# Acids Beside Greasy Patches: Fitting an Antibody to a DUF503 Domain

How does an antibody hold a surface where acidic side chains sit right beside greasy ones? Charge has to be answered with charge, bare carbon has to be covered, and polar groups need hydrogen-bonding partners. The surface here belongs to a DUF503 domain-containing protein from Proteinivorax, and the binder is an antibody Fv. Every structure and binding effect below is an estimate from modeling, and none has been tested at the bench.

Target sequence: MRVLYLEMDFKIYQCESLKVKRNISNSLAEKLRNKFNVSVAQKHFPNQKNKFMLGICSVSINLQQLDKLRQRIVNYIDNSEHEIEVDAIHHEIL

Starting antibody, heavy then light chain: VH: EVQLVESGGGLVQPGGSLRLSCAASGYTFRYIPIHWVRQAPGKGLEWVGMITLADGITRFNPNFKDRFTISADTSKNTAYLQMNSLRAEDTAVYYCATGNNPRYPFKYWGQGTLVTVSS VL: DIQMTQSPSSLSASVGDRVTITCKSSQSIGSSRYLSLALAWYQQKPGKAPKLLIYWASILQSGVPSRFSGSGSGTDFTLTISSLQPEDFATYYCQQGYGDLWTFGQGTKVEIK

Computed backbone of the complex, before any changes:
């Protein structure tokens, strides 16, 4: 069994509200859970009103399927979340 | 779908000026930069600069900062490249390009407009 | 200022060949998880605008054939075409976009043998 772990850091354009940030993060996490067979965790940083992080994982016996899933997730976020900048991306196949 | 169309290219004498336009359609997020990239005949790609339509912030390749300016008209969803004091080495196809995210590489490109600087 | 140097400048290959193009930056652009987003690859055919193939070093752009792949971090990056097709004869550019400046490699021309 192999595991994809994908970690993405986000910056929200012109966001000055922790509540707005949490709403955006929650919405993105739910979209990912609904679209893909993944588990999604959110992380917020103290004193950062416009930044959050998602950790995303999935399991498969097929490495090519995990790599395709990773690419599909990133392409989905890129095509659907225009108010959000991706600041960093990291992945591992475990 | 995002589409970009360059216009305003043509033949111009050395020392002359020319303004290029990049009209965007399907481009719904004004805070994503529009970039200008040029390619001299038989040469590689060279980034010229960018503008973010929402706040008018520009960035330039230092090689062009003195002679070129970038502006926009947000009501027309159009970016402009003003080129002054043109030289023969400015002869190139000029592209505009953009992405879905401010840090994105250039996902959408126009077809280019040719600028020829010659006597 | 980050300089991008591609290698080779040109190559000749046959349909079905594996092709590897490298791109080296003058300073690290992807050694940190927060800086991994800097590197893209483009394909350009004569008379056409460039086409995005790979972004963020390794993410295949939607609609690009899976025979294309990207890898690398830090200063060394590669574009691989696993089985060259007739439509893949083109010029390839790497690009970095860290900070406020975007720079391209000089290009690698892939020609039919």
């Amino acid at each position: 069994m192999r595991v994809l772990y994908l970690e993405m850091d986000f910056k929200i354009y012109q966001c000055e509200s922790l509540k707005v940030k949490r709403n955006i993060s929650n919405s993105l996490a739910e979209k990912l859970r609904n679209k893909f067979n993944v588990s999604v965790a959110q992380k917020h940083f103290p004193n950062q009103k416009n930044k959050f992080m998602l950790g995303i994982c999935s399991v498969s016996i097929n490495l090519q399927q995990l790599d395709k899933l990773r690419q599909r997730i990133v392409n989905y976020i890129d095509n659907s979340e225009h108010e959000i900048e991706v600041d960093a991306i990291h992945h591992e196949i475990l | 779908e995002v589409q970009l169309v360059e216009s305003g290219g043509g033949l111009v004498q050395p020392g002359g000026s020319l303004r290029l336009s990049c009209a965007a359609s399907g481009y719904t997020f004004r805070y994503i930069p529009i970039h200008w990239v040029r390619q001299a005949p038989g040469k590689g790609l060279e980034w010229v600069g960018m503008i973010t339509l929402a706040d008018g912030i520009t960035r330039f390749n230092p090689n062009f900062k003195d002679r070129f300016t970038i502006s926009a008209d947000t009501s027309k969803n159009t970016a402009y490249l003003q080129m002054n004091s043109l030289r023969a080495e400015d002869t190139a196809v000029y592209y505009c390009a953009t992405g879905n995210n401010p840090r994105y590489p250039f996902k959408y490109w126009g077809q280019g407009t040719l600028v020829t600087v010659s006597s | 200022d980050i300089q991008m140097t591609q290698s080779p400048s040109s190559l000749s290959a046959s349909v079905g060949d594996r092709v590897t193009i490298t791109c080296k930056s003058s300073q690290s652009i992807g050694s940190s998880r927060y800086l991994s987003l800097a590197l893209a690859w483009y394909q350009q055919k004569p008379g056409k605008a460039p086409k995005l193939l790979i972004y963020w070093a390794s993410i295949l752009q939607s609609g690009v054939p899976s025979r294309f792949s990207g890898s690398g971090s830090g200063t060394d990056f590669t574009l691989t075409i696993s089985s060259l097709q007739p439509e893949d004869f083109a010029t390839y550019y790497c690009q970095q976009g860290y900070g406020d400046l975007w720079t391209f490699g000089q290009g690698t021309k892939v020609e039919i043998k």

HC and LC mark the binder's heavy and light chains, each numbered straight along its sequence. Each variant is compared with the parent sequence, the best design so far.

## HC F29W + LC R33Q + LC Y55D + LC L60P

What happens when four positions change at once? HC F29, in CDR-H1, has no steady contact. LC R33, in CDR-L1, forms salt bridges with target E7 and D9. LC Y55, in the framework, packs on target V74 and hydrogen-bonds to N75, while the backbone of LC L60, in CDR-L2, hydrogen-bonds to target Q71.

The variant is predicted to diminish binding greatly, so the parent sequence stays. The model finds no dependable placement for the new side chains. Losing the arginine's charge opposite two acids may contribute, but four edits share the result.

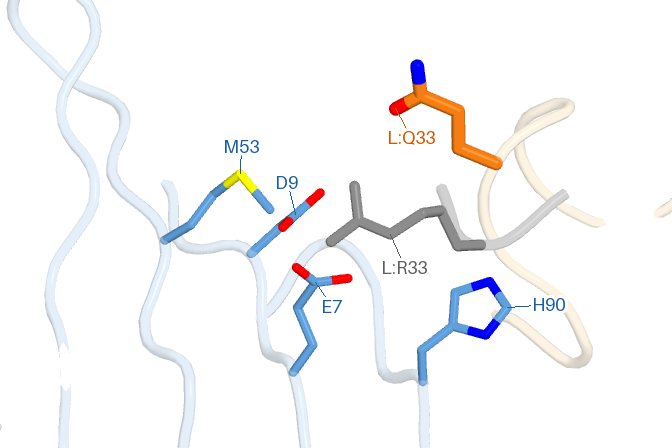
Close-up of LC R33Q, with the old side chain gray, the new one orange, and target residues E7, D9, M53 and H90 blue. These views use one predicted model apiece and draw its polar contacts as dashes; only those that persist from model to model count as bonds in the text.

## HC R103D + HC Y104F + HC K107N + LC R33Y

Can this site do without three of the binder's positive charges? In CDR-H3, HC R103 packs on target E85 and forms salt bridges with E85 and D87. HC K107 pairs with target D78 and hydrogen-bonds to N79, and HC Y104 only grazes D78. LC R33 holds target E7 and D9.

A large drop in binding is predicted, and the parent sequence is kept. No trustworthy new contacts emerge. The likely reason is charge: three basic residues vanish from an acidic surface, and one becomes an acid.

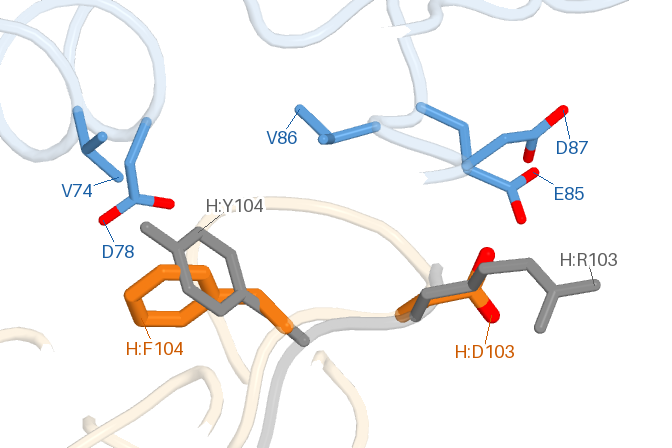
HC R103D and HC Y104F, with the variant laid onto the earlier pose, near target V74, D78, E85, V86 and D87.

## HC Y104D + LC G97S

Does an acid fit at HC 104, in CDR-H3, where the tyrosine lightly meets target D78? The companion edit is in CDR-L3, where LC G97 has no steady contact.

Predicted binding is about unchanged, and the parent sequence remains. HC D104 now sits near target D78, like charge beside like charge. HC N100 and HC N101 gain hydrogen bonds to D78, which may offset that repulsion, and LC Y55 packs on target N75. LC S97 still touches nothing steadily.

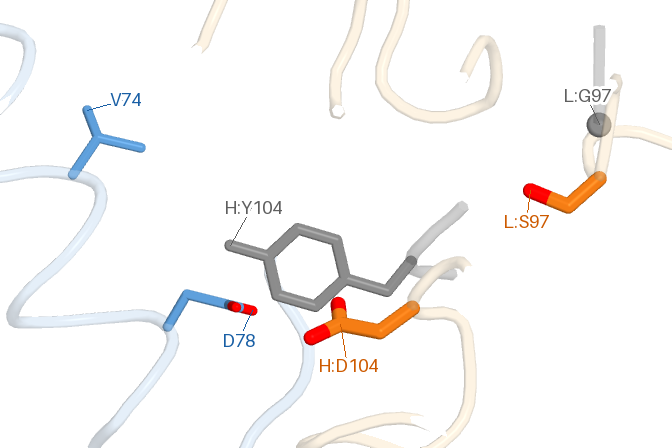
Close-up of HC Y104D and LC G97S, with target V74 and D78.

## HC I32N + LC R33H

Could histidine stand in for arginine at LC 33, which pairs with target E7 and D9? The other edit falls in CDR-H1, where HC I32 lightly touches target H82.

This variant is predicted to diminish binding, so it is set aside. The backbone of LC H33 hydrogen-bonds to target H90, and LC Y34 packs there too, but the salt bridges are gone and HC N32 has no steady contact. Histidine carries positive charge less reliably than arginine, a plausible reason for the loss.

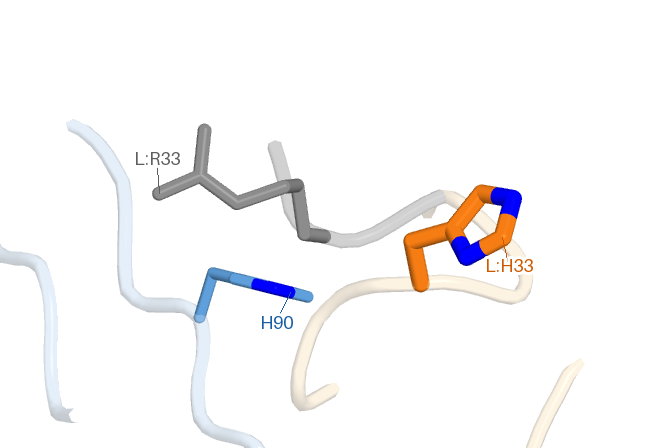
LC R33H near target H90, with the old binder laid onto the new pose.

## HC D55L + LC S36N + LC A38G + LC G97S

How much do residues at the rim matter? HC D55, in CDR-H2, lightly touches target Y13, and LC S36, in CDR-L1, does the same to I89. LC A38 and LC G97 have no steady contacts.

Binding is predicted to diminish, and the parent sequence stands. The new side chains have no reliable placement, and the old contacts are too slight to explain the drop.

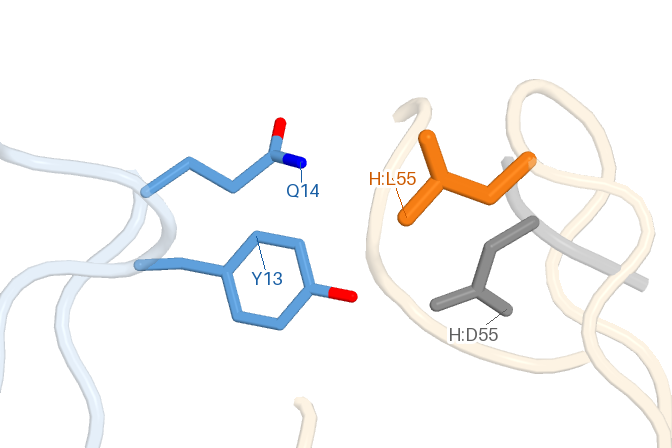
Close-up of HC D55L, with target Y13 and Q14.

## HC K107L + LC Y34P

What if a greasy side chain replaces HC K107, which pairs with target D78 and hydrogen-bonds to N79, while proline replaces LC Y34, which packs on target A88?

The model expects a large loss of binding, and the variant goes no further. It offers no firm contacts for either new residue. Leucine cannot answer the charge of D78, and proline stiffens the CDR-L1 backbone; either could be at fault.

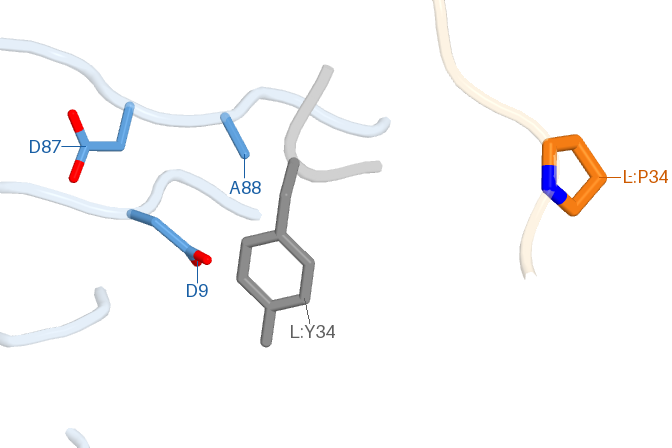
LC Y34P, with the variant laid onto the earlier pose, near target D9, D87 and A88.

## HC A54I + LC L37W

Is there room for bulk at LC 37, where the CDR-L1 leucine packs on target V86, D87, A88 and I89? HC A54, in CDR-H2, lightly touches target Y13.

The two edits are predicted to leave binding about level, so the parent sequence is retained. HC I54 still only brushes Y13, and LC W37 loses its steady contacts, perhaps because it is too large for the leucine's place. The contacts do not explain why the loss costs so little.

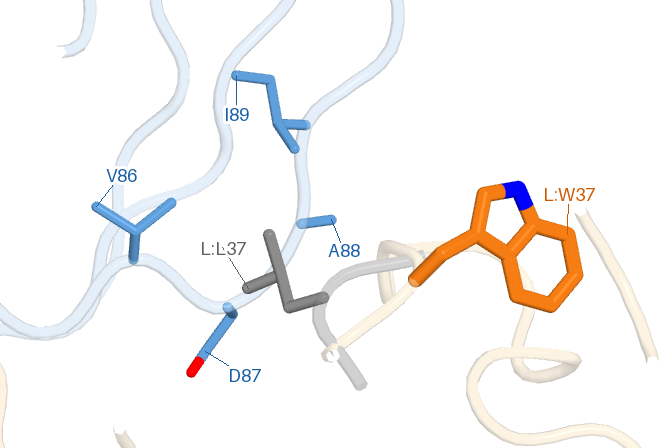
Close-up of LC L37W, with target V86, D87, A88 and I89.

## LC Y34L + LC S58D

Can leucine do the tyrosine's job against target A88, and what does an acid do at LC 58, in CDR-L2, where serine lightly touches target R70 and Q71?

This variant is predicted to boost binding and becomes the parent sequence. LC L34 still packs on A88. LC D58 forms a salt bridge with R70, and its backbone hydrogen-bonds to Q71. The new pairing of opposite charges is a likely source of the gain, though the edits were not separated.

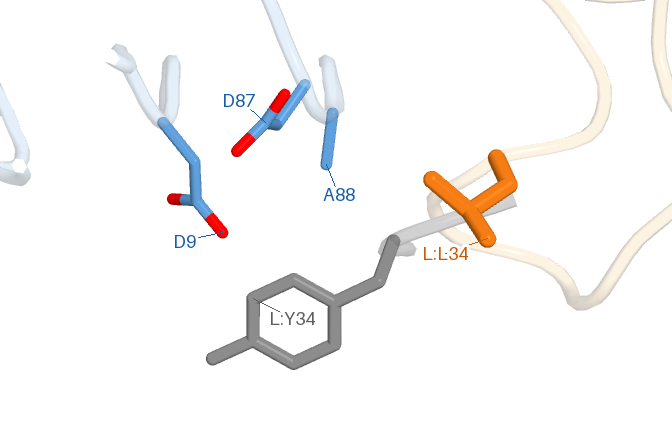
Close-up of LC Y34L, with target D9, D87 and A88.

## HC R103N + LC D58N

Are hydrogen bonds enough where charges stood? In the current parent sequence, HC R103 only skims target E85, while LC D58 pairs with R70 and its backbone hydrogen-bonds to Q71.

Predicted binding diminishes, and the edits are dropped. HC N103 hydrogen-bonds to the backbone of target V86, and LC N58 hydrogen-bonds to R70 while keeping the backbone link to Q71. HC F29 loses its packing on target H82 and E83. Neutral asparagine cannot form a salt bridge, which may explain part of the loss.

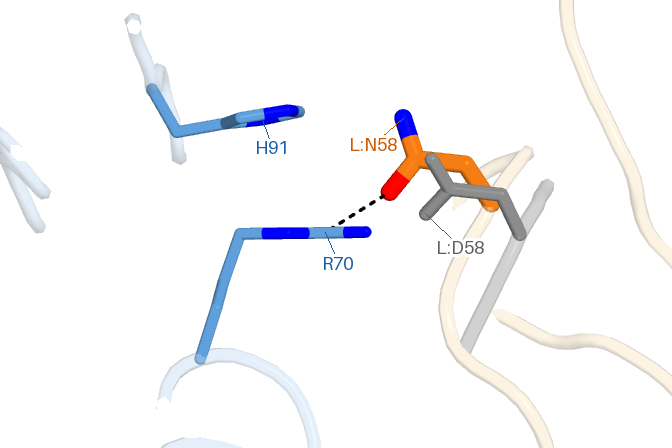
Close-up of LC D58N, with target R70 and H91.

## HC K107H + LC R33S

What if two basic anchors are traded for smaller side chains? HC K107 pairs with target D78 and hydrogen-bonds to N79. LC R33 pairs with target E7 and D9, and its backbone hydrogen-bonds to that of I89.

The variant is predicted to diminish binding, leaving the parent sequence in place. HC H107 keeps a hydrogen bond to D78, but LC S33 merely grazes A88 and I89. Serine has no charge to offer E7 and D9, a probable part of the cost.

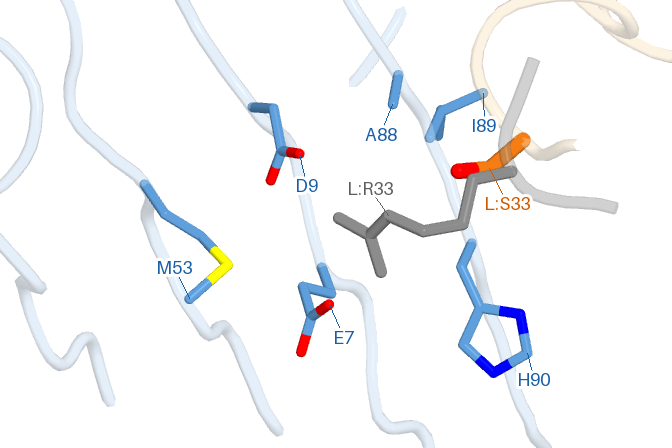
Close-up of LC R33S, with target E7, D9, M53, A88, I89 and H90.

## HC N101D + LC S62A

Does HC 101, in CDR-H3, tolerate an acid? The asparagine there has light contact with target D78, E85 and V86. In CDR-L2, LC S62 is just as loosely placed against target N75 and N79.

A large drop is predicted, and the parent sequence holds. The new contacts cannot be read with confidence. An added negative charge close to D78 and E85 is a reasonable suspect.

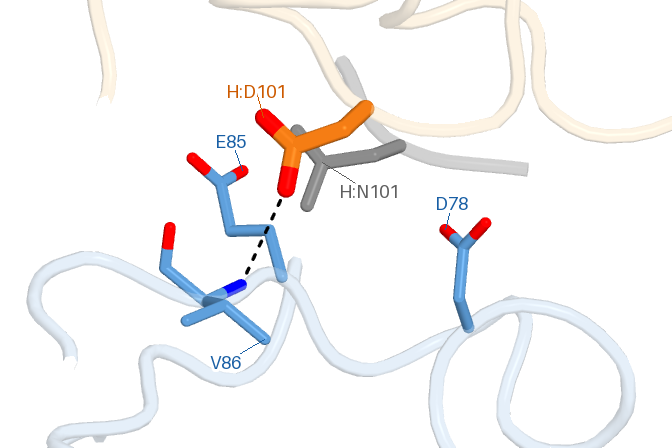
Close-up of HC N101D, with target D78, E85 and V86.

## HC F29L + HC T52S

Does HC 29 need an aromatic ring, or will any greasy side chain do? The phenylalanine packs on target H82 and E83, and HC T52, in CDR-H2, lightly touches Y13.

Predicted binding hardly moves, so the parent sequence carries on. HC L29 keeps H82 but not E83, and HC S52 has no steady contact. Elsewhere, LC S62 gains a hydrogen bond to target N79, while HC D55 loses one to Y13 and HC N100 stops packing on H82. These small gains and losses may roughly cancel.

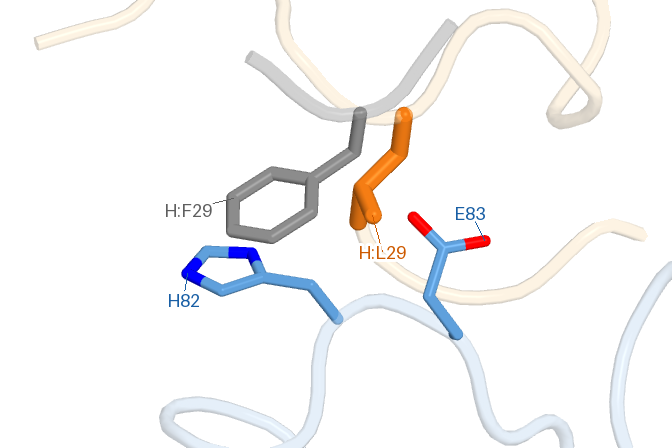
Close-up of HC F29L, with target H82 and E83.

## HC Y31S + LC D58Y

What do a lost ring and a lost charge do together? HC Y31, in CDR-H1, packs on target Y13, Q14 and E83 and hydrogen-bonds to Q14. LC D58 pairs with target R70, and its backbone hydrogen-bonds to Q71.

Binding is predicted to diminish greatly, and the parent sequence is unchanged. No reliable contacts replace the old ones. Serine is too small to cover what tyrosine covers, and tyrosine lacks aspartate's charge, so either edit could contribute.

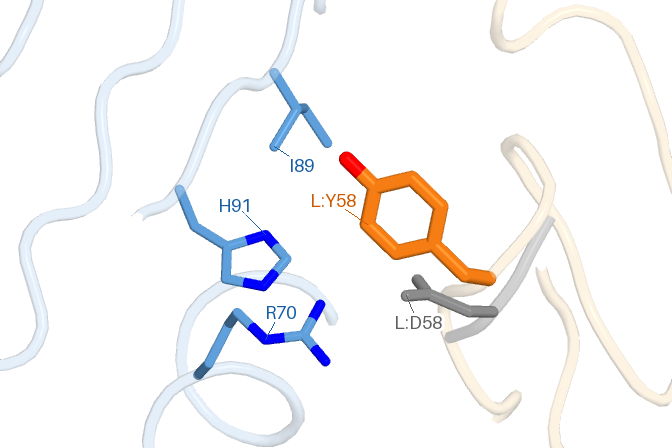
Close-up of LC D58Y, with target R70, I89 and H91.

## LC L35V + LC Y55F

Does LC Y55 need its hydroxyl? It hydrogen-bonds to target N75 and packs on N75 and D78. LC L35, in CDR-L1, has no steady contact.

The pair is predicted to boost binding and is carried forward as the parent sequence. LC F55 gives up the hydrogen bond but packs on V74, N75 and D78, and LC V35 still touches nothing steadily. HC F29 loses its packing on H82 and E83, so the contacts leave the gain only partly explained.

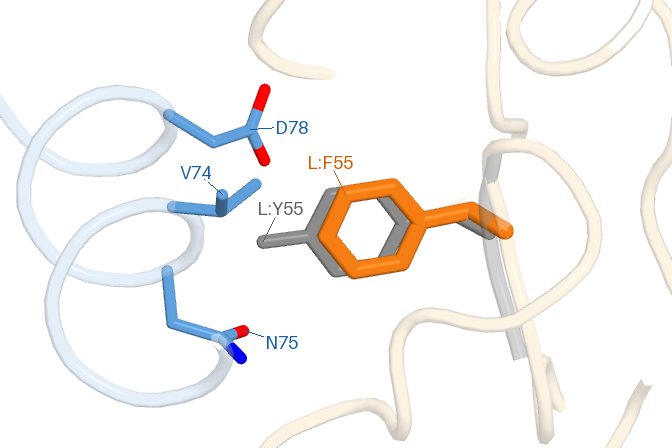
Close-up of LC Y55F, with target V74, N75 and D78.

## HC T52I + HC N101R + HC Y104S + LC F55Y

What does a long, basic side chain do at HC 101, where asparagine lightly touches target D78, E85 and V86? HC T52 and HC Y104 have no steady contacts, and LC F55 packs on target V74, N75 and D78.

This variant is predicted to boost binding and replaces the parent sequence. The side chain of HC R101 hydrogen-bonds to the backbone of D78, S80, H82 and I84, and packs on D78 and I84. LC Y55 keeps its packing and regains the hydrogen bond to N75, while HC F29 packs on Y13, E83 and I84. HC S104 only grazes D78, HC I52 stays without steady contact, and HC R103 loses its salt bridge with E85. Arginine's reach and hydrogen-bonding capacity probably help, but the edits were not tested apart.

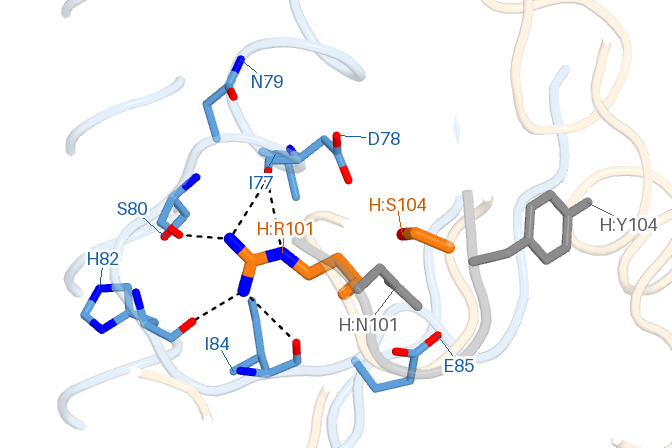
Close-up of HC N101R and HC Y104S, with target I77, D78, N79, S80, H82, I84 and E85.

## The best design and what this target wants

The last variant is the best design overall, with a large predicted boost in binding over the starting antibody.

Its sequence, heavy then light chain: VH: EVQLVESGGGLVQPGGSLRLSCAASGYTFRYIPIHWVRQAPGKGLEWVGMIILADGITRFNPNFKDRFTISADTSKNTAYLQMNSLRAEDTAVYYCATGNRPRSPFKYWGQGTLVTVSS VL: DIQMTQSPSSLSASVGDRVTITCKSSQSIGSSRLVSLALAWYQQKPGKAPKLLIYWADILQSGVPSRFSGSGSGTDFTLTISSLQPEDFATYYCQQGYGDLWTFGQGTKVEIK

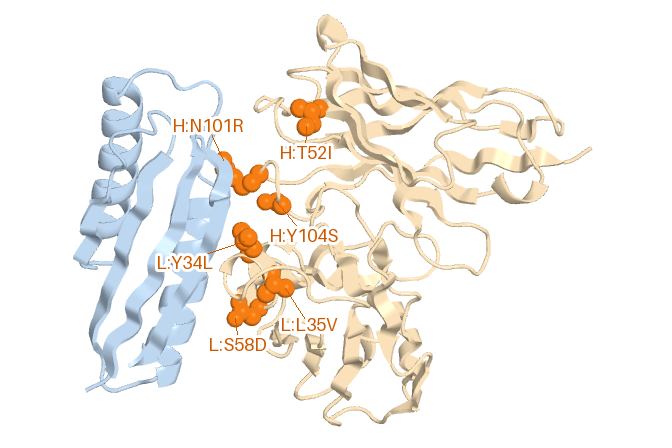
The whole complex, with the target pale blue, the binder pale orange, and side chains that differ from the start shown as orange spheres.

The predictions favor basic side chains facing the target's acids. LC R33 serves E7 and D9, HC R103 serves D87, and HC K107 sits by D78 and N79. Every variant that replaces one of these is predicted to bind less well, though always alongside other edits. At HC 101, arginine arrives with a boost and aspartate with a large drop.

Near target R70 the preference reverses: aspartate at LC 58 accompanies a gain, while asparagine and tyrosine accompany losses. Greasy and aromatic residues cover the rest. LC L34 suits A88, and LC 55 accepts either tyrosine or phenylalanine against V74, N75 and D78. HC Y31 appears worth keeping beside Y13 and Q14. LC L37 packs well, yet its exchange for tryptophan is nearly neutral, so its importance is less certain.

The predictions advise against removing the basic anchors, placing proline at LC 34 or LC 60, or adding acids near D78 and E85. That last caution has an exception: HC Y104D leaves predicted binding about level.